A phenylalanine near the start of a target helix stands out at this site, where side chains from the binder's first and third helices gather around its ring. The target is a bacterial enzyme of the acetyltransferase-like isoleucine patch superfamily, and the binder is a 72-residue minibinder. All structures and binding effects here are computed rather than measured.

Target sequence: MLKAFSSCLSIVPVKLREFLWSSSGIFDGPFAIALRYCILKSLIKDCGDNVYVGKFVCVRNWSGLSIGSNVSIHAMCYIDAAGGVSVGDNVSIAHQVSLISFNHSYQNILLPIKYNPNKLAPIAIHEDVWVGCGVRLLAGVVVEQRSIVAAGAVVNRAVERGSIVGGVPAKKIGMVSQLQTIEK

Starting binder sequence: GPLLKTPEARGARLFELFSDFVRAVVRLDRGAARRALDRIERMARDYSGDPDARLMLFFARVLFAALERRRQ

In silico complex, binder last:
């Protein structure tokens, strides 16, 4: 049923789908949750199963966004996929996270910074990652599998597999437990 | 009827009607879509204070208007 629901959205212009997306933000019922998933699936590059989207999530450049399965994106997240954003399986993104896959260049000194061209770089969140609330992932960041990004962190470089990072700028502060040989 | 008194029973019935509507829209069956929308509208009158039902009805009306435009 959700596949049919999502595919019938193809007769709705993209601008109207975006309006429905925004309008759904004040609703928390089962239909609103289903509607957000179906609009998302109809607009993004690739979308897996069991994807939850909370209230007031803002998405820009829908065609650059890919999301795997068993993903939650909580309230008030901001995602700009101009440079590409990919989210792997089993990822939880807490509220008020920003994923921004571009930055302004500043090399043209004859222009205000706001008018310098954008530099695009993809963001990739691998599987089994937890992104804490208020985190900012900046352009070009890869968060490797089974990592935790602590709340409020500003991540401007790769997050190593299995690590816990935090702070501004984010630095490694620990490791996530993994299966390993006992003799250590 | 009495089965429609609980929020869960009303919600389930409304989702069922919406599924009928969506299937009609996918088939581009305007007659079936109109009939399903009429059923949704009648049931939604009993749910005037339920925000989720209001959103569903609004969305169904948007879909139906889009379906009508395709016939030119």
């Amino acid at each position: 049923m959700l596949k049919a629901f999502s595919s019938c959205l193809s007769i709705v212009p993209v601008k109207l789908r975006e309006f429905l997306w925004s309008s759904s933000g004040i609703f928390d019922g089962p239909f609103a949750i289903a509607l957000r998933y179906c609009i998302l699936k109809s607009l993004i590059k690739d979308c897996g199963d069991n994807v939850y989207v909370g209230k007031f999530v803002c998405v820009r450049n829908w065609s650059g966004l890919s999301i795997g399965s068993n993903v939650s994106i909580h309230a008030m997240c901001y995602i700009d996929a101009a440079g590409g954003v990919s989210v792997g399986d089993n990822v939880s993104i807490a509220h008020q996270v920003s994923l921004i896959s571009f930055n302004h260049s500043y090399q043209n000194i004859l222009l205000p910074i706001k008018y310098n061209p954008n530099k695009l770089a993809p963001i990739a969140i691998h599987e089994d990652v937890w992104v804490g609330c208020g985190v900012r992932l900046l352009a070009g960041v890869v968060v490797e599998q089974r990592s935790i990004v602590a709340a409020g962190a500003v991540v401007n470089r790769a997050v190593e597999r299995g690590s816990i990072v935090g702070g501004v700028p984010a630095k490694k502060i620990g490791m996530v437990s993994q299966l390993q040989t006992i003799e250590k | 009827g009495p089965l429609l008194k609980t929020p869960e029973a009303r919600g389930a019935r409304l989702f069922e009607l919406f599924s009928d509507f969506v299937r009609a829209v996918v088939r581009l069956d305007r007659g079936a879509a109109r009939r399903a929308l009429d059923r949704i509208e009648r049931m939604a009158r009993d749910y005037s204070g339920d925000p989720d039902a209001r959103l569903m009805l609004f969305f169904a009306r948007v879909l139906f208007a889009a379906l009508e435009r395709r016939r030119q």

That phenylalanine is the target's Phe31. Each trial changes the binder and is compared with the template, meaning the best design so far, initially the starting sequence.

The binder's Phe15 rests on target Pro30 and Phe31, and its Val22 on target Ala4 and Cys8. Does Phe15Trp+Val22Trp raise predicted binding?

It doesn't; it lowers it. The variant has no reliable modelled pose, so its contacts are unknown. Two bulky indole rings may crowd the first helix against the target, but neither change can be blamed alone.

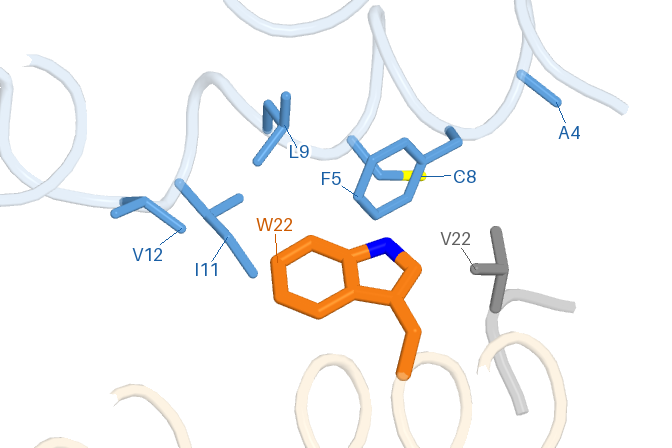
Val22Trp near target Ala4, Phe5 and Cys8, with the old side chain gray, the new one orange and target residues blue. Each close-up shows one of several predicted models, with close polar atoms joined by dashes; a bond that most other predictions lack is treated as absent in the text.

In the third helix, binder Phe59 lies among target Phe5, Leu9, Leu20, Phe31 and Leu35. Is Phe15Val+Phe59Leu, which also removes the ring touching target Pro30 and Phe31, expected to bind more tightly than the template?

No; predicted binding is weaker, and the pose is uncertain. Both replacements are hydrophobic but smaller, so lost packing is a plausible cause, at either position or both.

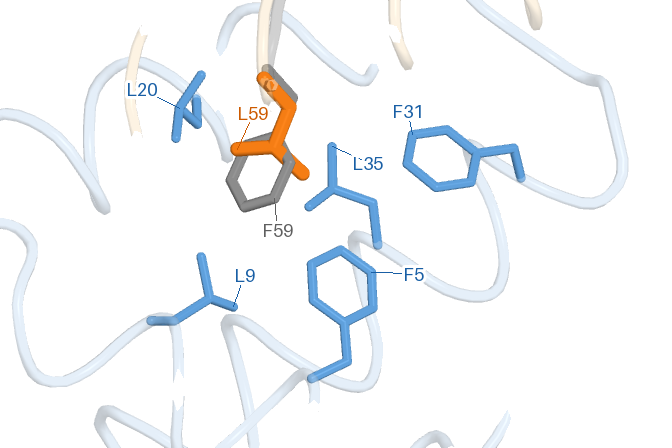
Phe59Leu among target Phe5, Leu9, Leu20, Phe31 and Leu35.

Ser19, in the binder's first helix, only grazes target Met1. Where does Ser19Arg belong: stronger binder, weaker binder or no change?

Weaker binder, by prediction. No dependable pose emerges, and so faint an original contact explains little. A long, charged arginine may be hard to fit beside this largely nonpolar surface.

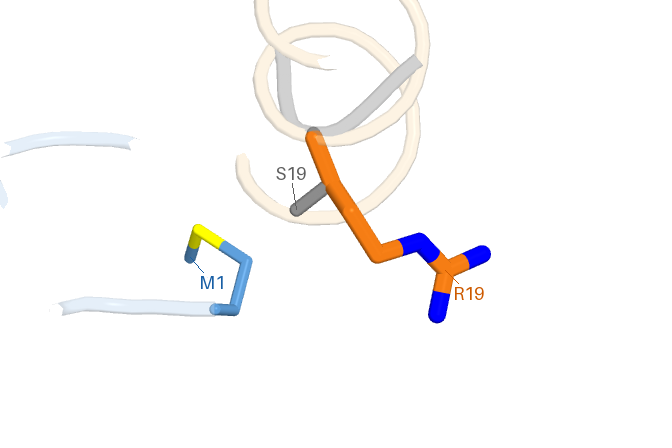
Ser19Arg laid onto the template's pose, near target Met1.

Binder Asp52, in the third helix, touches target Gly29 and Phe31 and hydrogen-bonds to the backbone of Phe31 and Ala32. Is the predicted effect of Asp52Tyr on affinity enhancing, neutral or detrimental?

Strongly detrimental, with no trustworthy pose. A small carboxylate suits the exposed backbone NH groups at the start of a helix. Tyrosine probably forfeits those bonds while adding bulk.

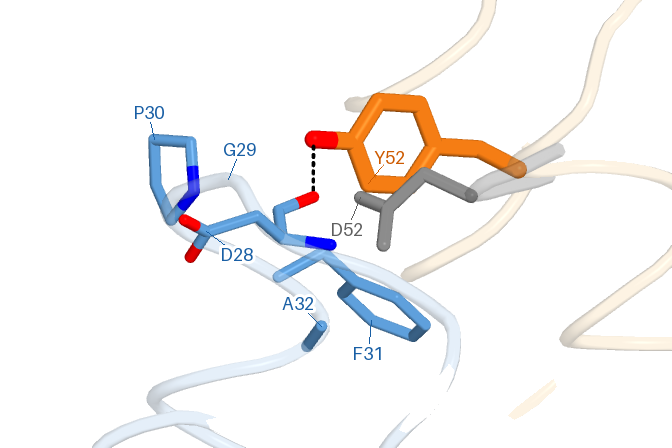
Asp52Tyr beside target Gly29, Pro30, Phe31 and Ala32.

Farther along that helix, binder Leu63 meets target Cys8 and Ile11. True or false: Leu63Arg is predicted to cost the binder some binding?

True, and the predicted loss is large. The variant cannot be placed with confidence, but pressing a charge against nonpolar side chains is a likely penalty.

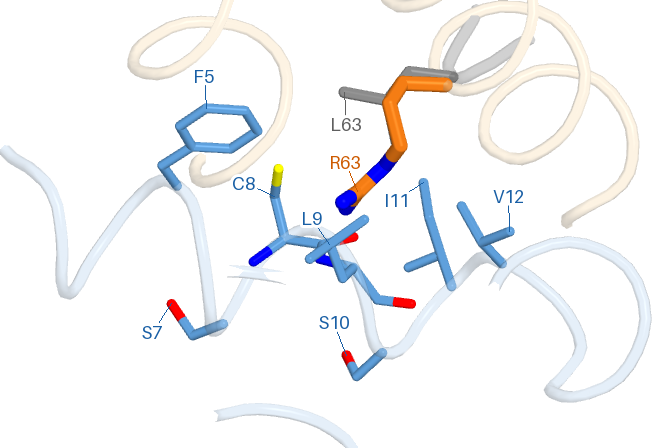
Leu63Arg laid onto the template's pose, near target Cys8, Ile11 and Val12.

Binder Met56, also in the third helix, leans on target Phe31. Up, down or flat: predicted binding after Met56Val?

Down, with the new contacts unresolved. Valine may be too short to reach the ring, and its branching near the backbone suits a helix less well.

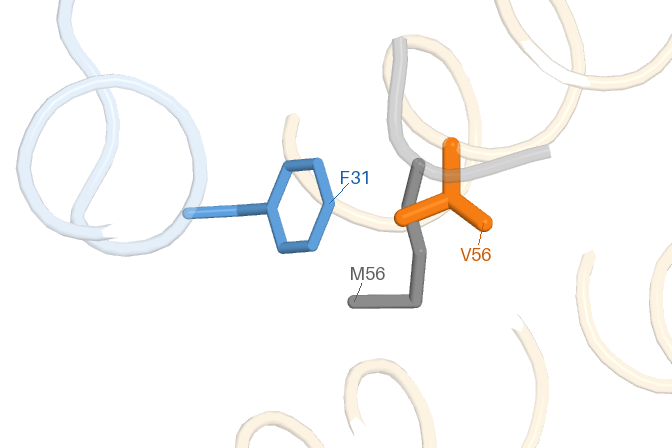
Met56Val beside target Phe31.

Its neighbour, binder Leu55, nestles among target Phe27, Phe31, Ala32 and Leu35. Does Leu55Glu raise predicted binding?

It doesn't; it lowers it, and leaves the pose in doubt. Glutamate would presumably shed water to enter this greasy hollow, with no positive partner to compensate.

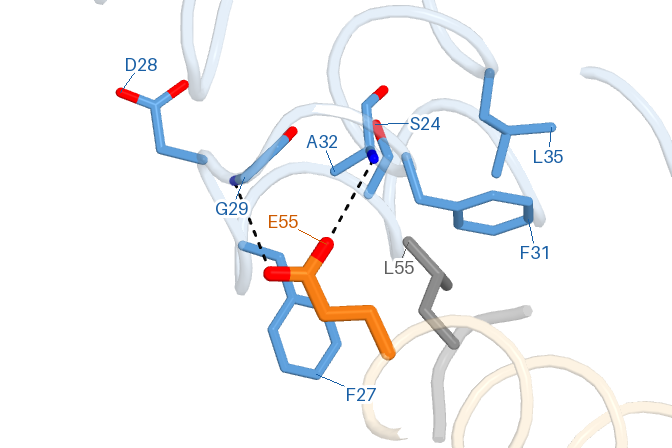
Leu55Glu among target Phe27, Phe31, Ala32 and Leu35.

Binder Phe18, in the first helix, contacts target Phe5 and Phe31, as does binder Phe59. Is Phe18Tyr+Phe59Leu expected to bind more tightly than the template?

No; predicted binding is far weaker, with no settled pose. Tyrosine may bury an unpaired hydroxyl while leucine packs differently. Phe59Leu has now appeared in two losing pairs, but its own effect is not isolated.

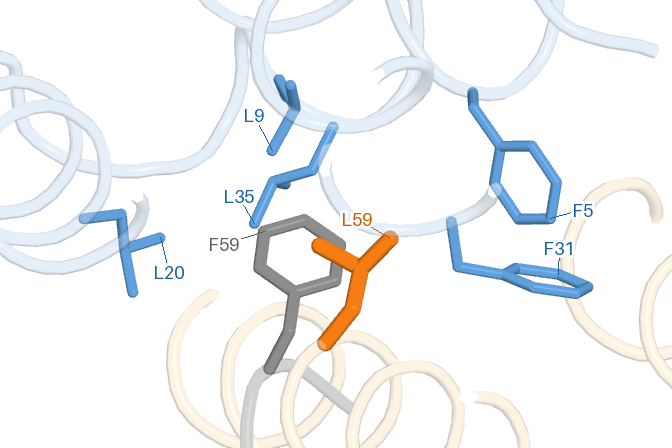
Phe59Leu, from Phe18Tyr+Phe59Leu, with target Phe5, Leu20, Phe31 and Leu35.

The template is still the starting design, with its Phe59 against target Phe5, Leu9, Leu20, Phe31 and Leu35. Where does Phe59His belong: stronger binder, weaker binder or no change?

Stronger binder, as modelled, and it becomes the template. His59 hydrogen-bonds to target Ser23 and the backbone of Leu20, and touches Leu20, Ser23, Ser24 and Leu35. The pose shifts: binder Leu14 reaches target Phe31, and binder Phe15 gains target Leu2 and Phe5. Meanwhile, binder Val22 leaves target Ala4 and Cys8, and binder Val26 also leaves Ala4. Histidine probably helps by keeping a flat ring while satisfying nearby polar groups, though the repacking may contribute.

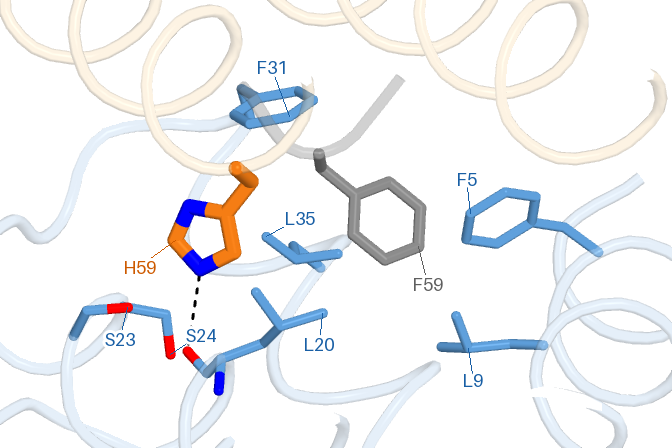
Phe59His with target Leu20, Ser23, Ser24 and Leu35.

Binder Pro7, early in the first helix, touches target Pro30. Is the predicted effect of Pro7Ala on affinity enhancing, neutral or detrimental?

Essentially neutral, so the template keeps proline. Alanine still touches target Pro30, suggesting that either small nonpolar side chain serves here.

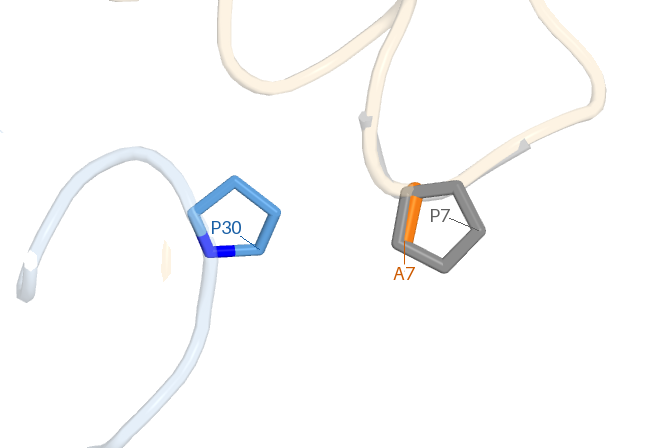
Pro7Ala beside target Pro30.

In the shifted pose, binder Val22 sits on target Phe5, and binder Leu63 on target Leu16 and Leu20. True or false: Val22Ile+Leu63Trp is predicted to cost some binding?

True; predicted binding falls steeply, and no convincing pose remains. Both side chains grow, which suggests crowding. Tryptophan adds more bulk, but the pair does not reveal which change is responsible.

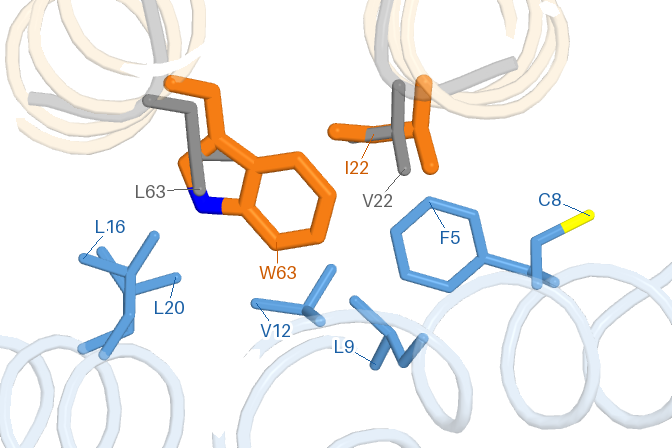
Val22Ile+Leu63Trp near target Phe5, Cys8, Leu16 and Leu20.

Binder Gly11, in the first helix, scarcely reaches target Pro30 and Phe31, while binder Arg71, near the chain's end, makes no lasting target contact. Up, down or flat: predicted binding after Gly11Val+Arg71Leu?

Up, by a large margin, and both changes join the template. Val11 now packs against target Pro30 and Phe31, whereas Leu71 still has no steady partner. The gain comes although binder Phe58 loses target Ser23, and binder His59 loses target Ser24 and Leu35. Filling the gap left by glycine is the likeliest explanation, but neither change is tested alone.

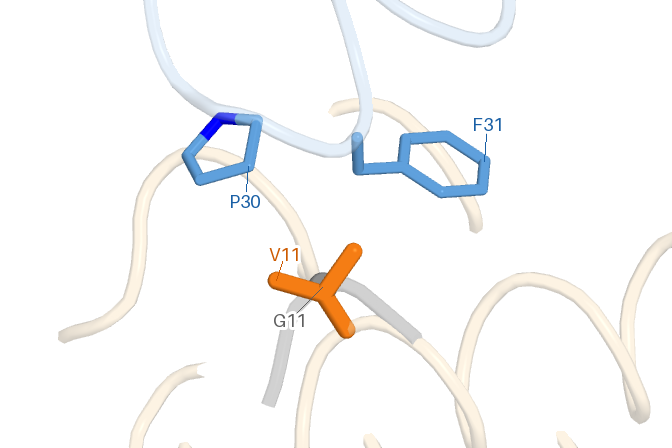
Gly11Val beside target Pro30 and Phe31.

On the third helix, binder Phe58 now contacts target Phe19, and binder Leu63 contacts target Leu20. Does Phe58Leu+Leu63Tyr raise predicted binding?

It doesn't; it lowers it sharply, and the new contacts cannot be assigned. Losing a ring-to-ring contact at position 58, forcing a larger and more polar group into position 63, or both could explain it.

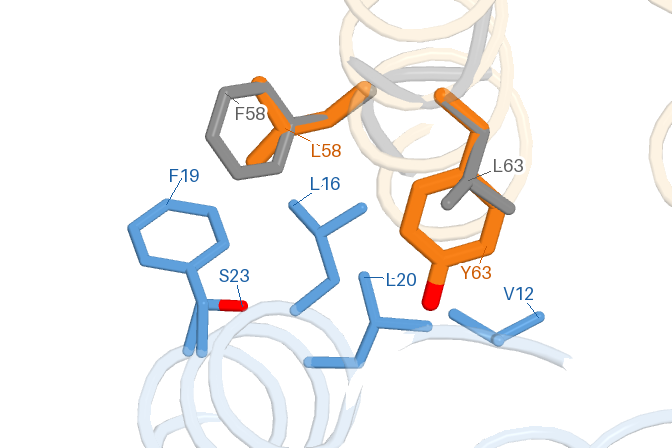
Phe58Leu+Leu63Tyr laid onto the template's pose, near target Leu16, Phe19 and Leu20.

Binder Phe18 still bridges target Phe5 and Phe31. Is the Phe18Val variant expected to bind more tightly than the template?

No; predicted binding is much weaker, and the pose is unreliable. Valine probably cannot span the two target rings. This single change shows that position 18 matters by itself.

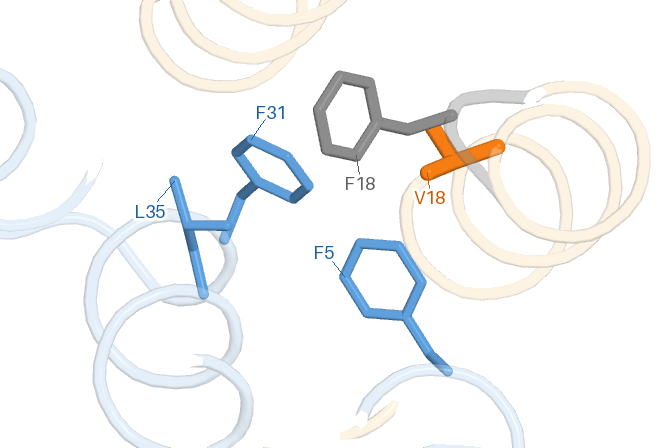
Phe18Val with target Phe5, Phe31 and Leu35.

Binder Val26, late in the first helix, lies against target Cys8 and Ile11. Where does Val26Ile belong: stronger binder, weaker binder or no change?

A far weaker binder, by prediction, so valine stays. Isoleucine touches the same target residues, and the contacts do not explain the drop. There may be no room for an extra carbon.

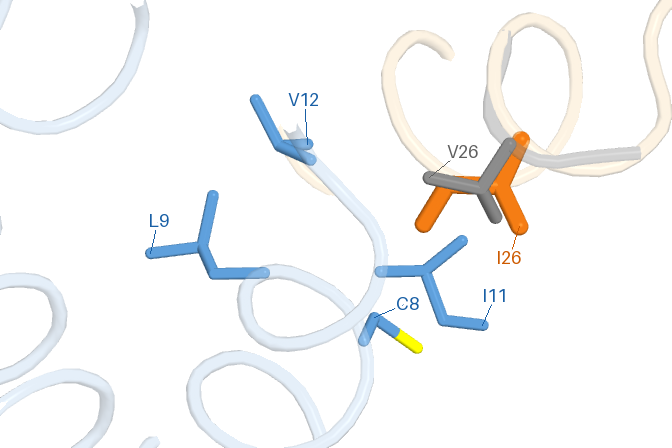
Val26Ile near target Cys8, Leu9, Ile11 and Val12.

The best design overall is Gly11Val+Phe59His+Arg71Leu. It has a confidently modelled interface and is predicted to bind far better than the start.

Final binder sequence: GPLLKTPEARVARLFELFSDFVRAVVRLDRGAARRALDRIERMARDYSGDPDARLMLFHARVLFAALERRLQ

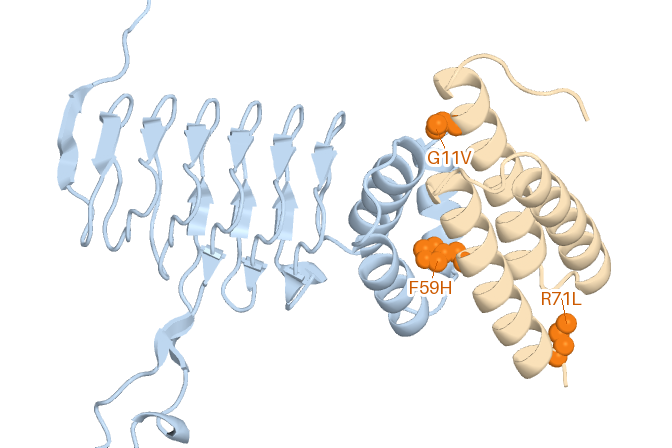
The whole final complex, with the target pale blue, the binder pale orange and the side chains that differ from the start as orange spheres.

The predictions favor a binder that wraps target Phe31 in nonpolar side chains: Val11, Leu14, Phe15 and Phe18 from the first helix, and Leu55 and Met56 from the third. Single changes support an aromatic ring at 18, a hydrophobic residue at 55 and a long, flexible one at 56. Evidence for Val11 and Phe15 comes from paired changes, as does that for binder Phe58 against target Phe19.

Polar residues are favored where they have hydrogen-bond partners: binder Asp52 at the backbone of target Phe31 and Ala32, and binder His59 at target Ser23. Elsewhere on the binder, the predictions favor keeping the modest size of Ser19, Val22, Val26 and Leu63. They argue against arginine at 19 or 63, glutamate at 55, tyrosine at 52, shortening 18 or 56 to valine, and even the small step to isoleucine at 26. Large rings at 22 or 63 also look unpromising, though they appear only alongside other changes.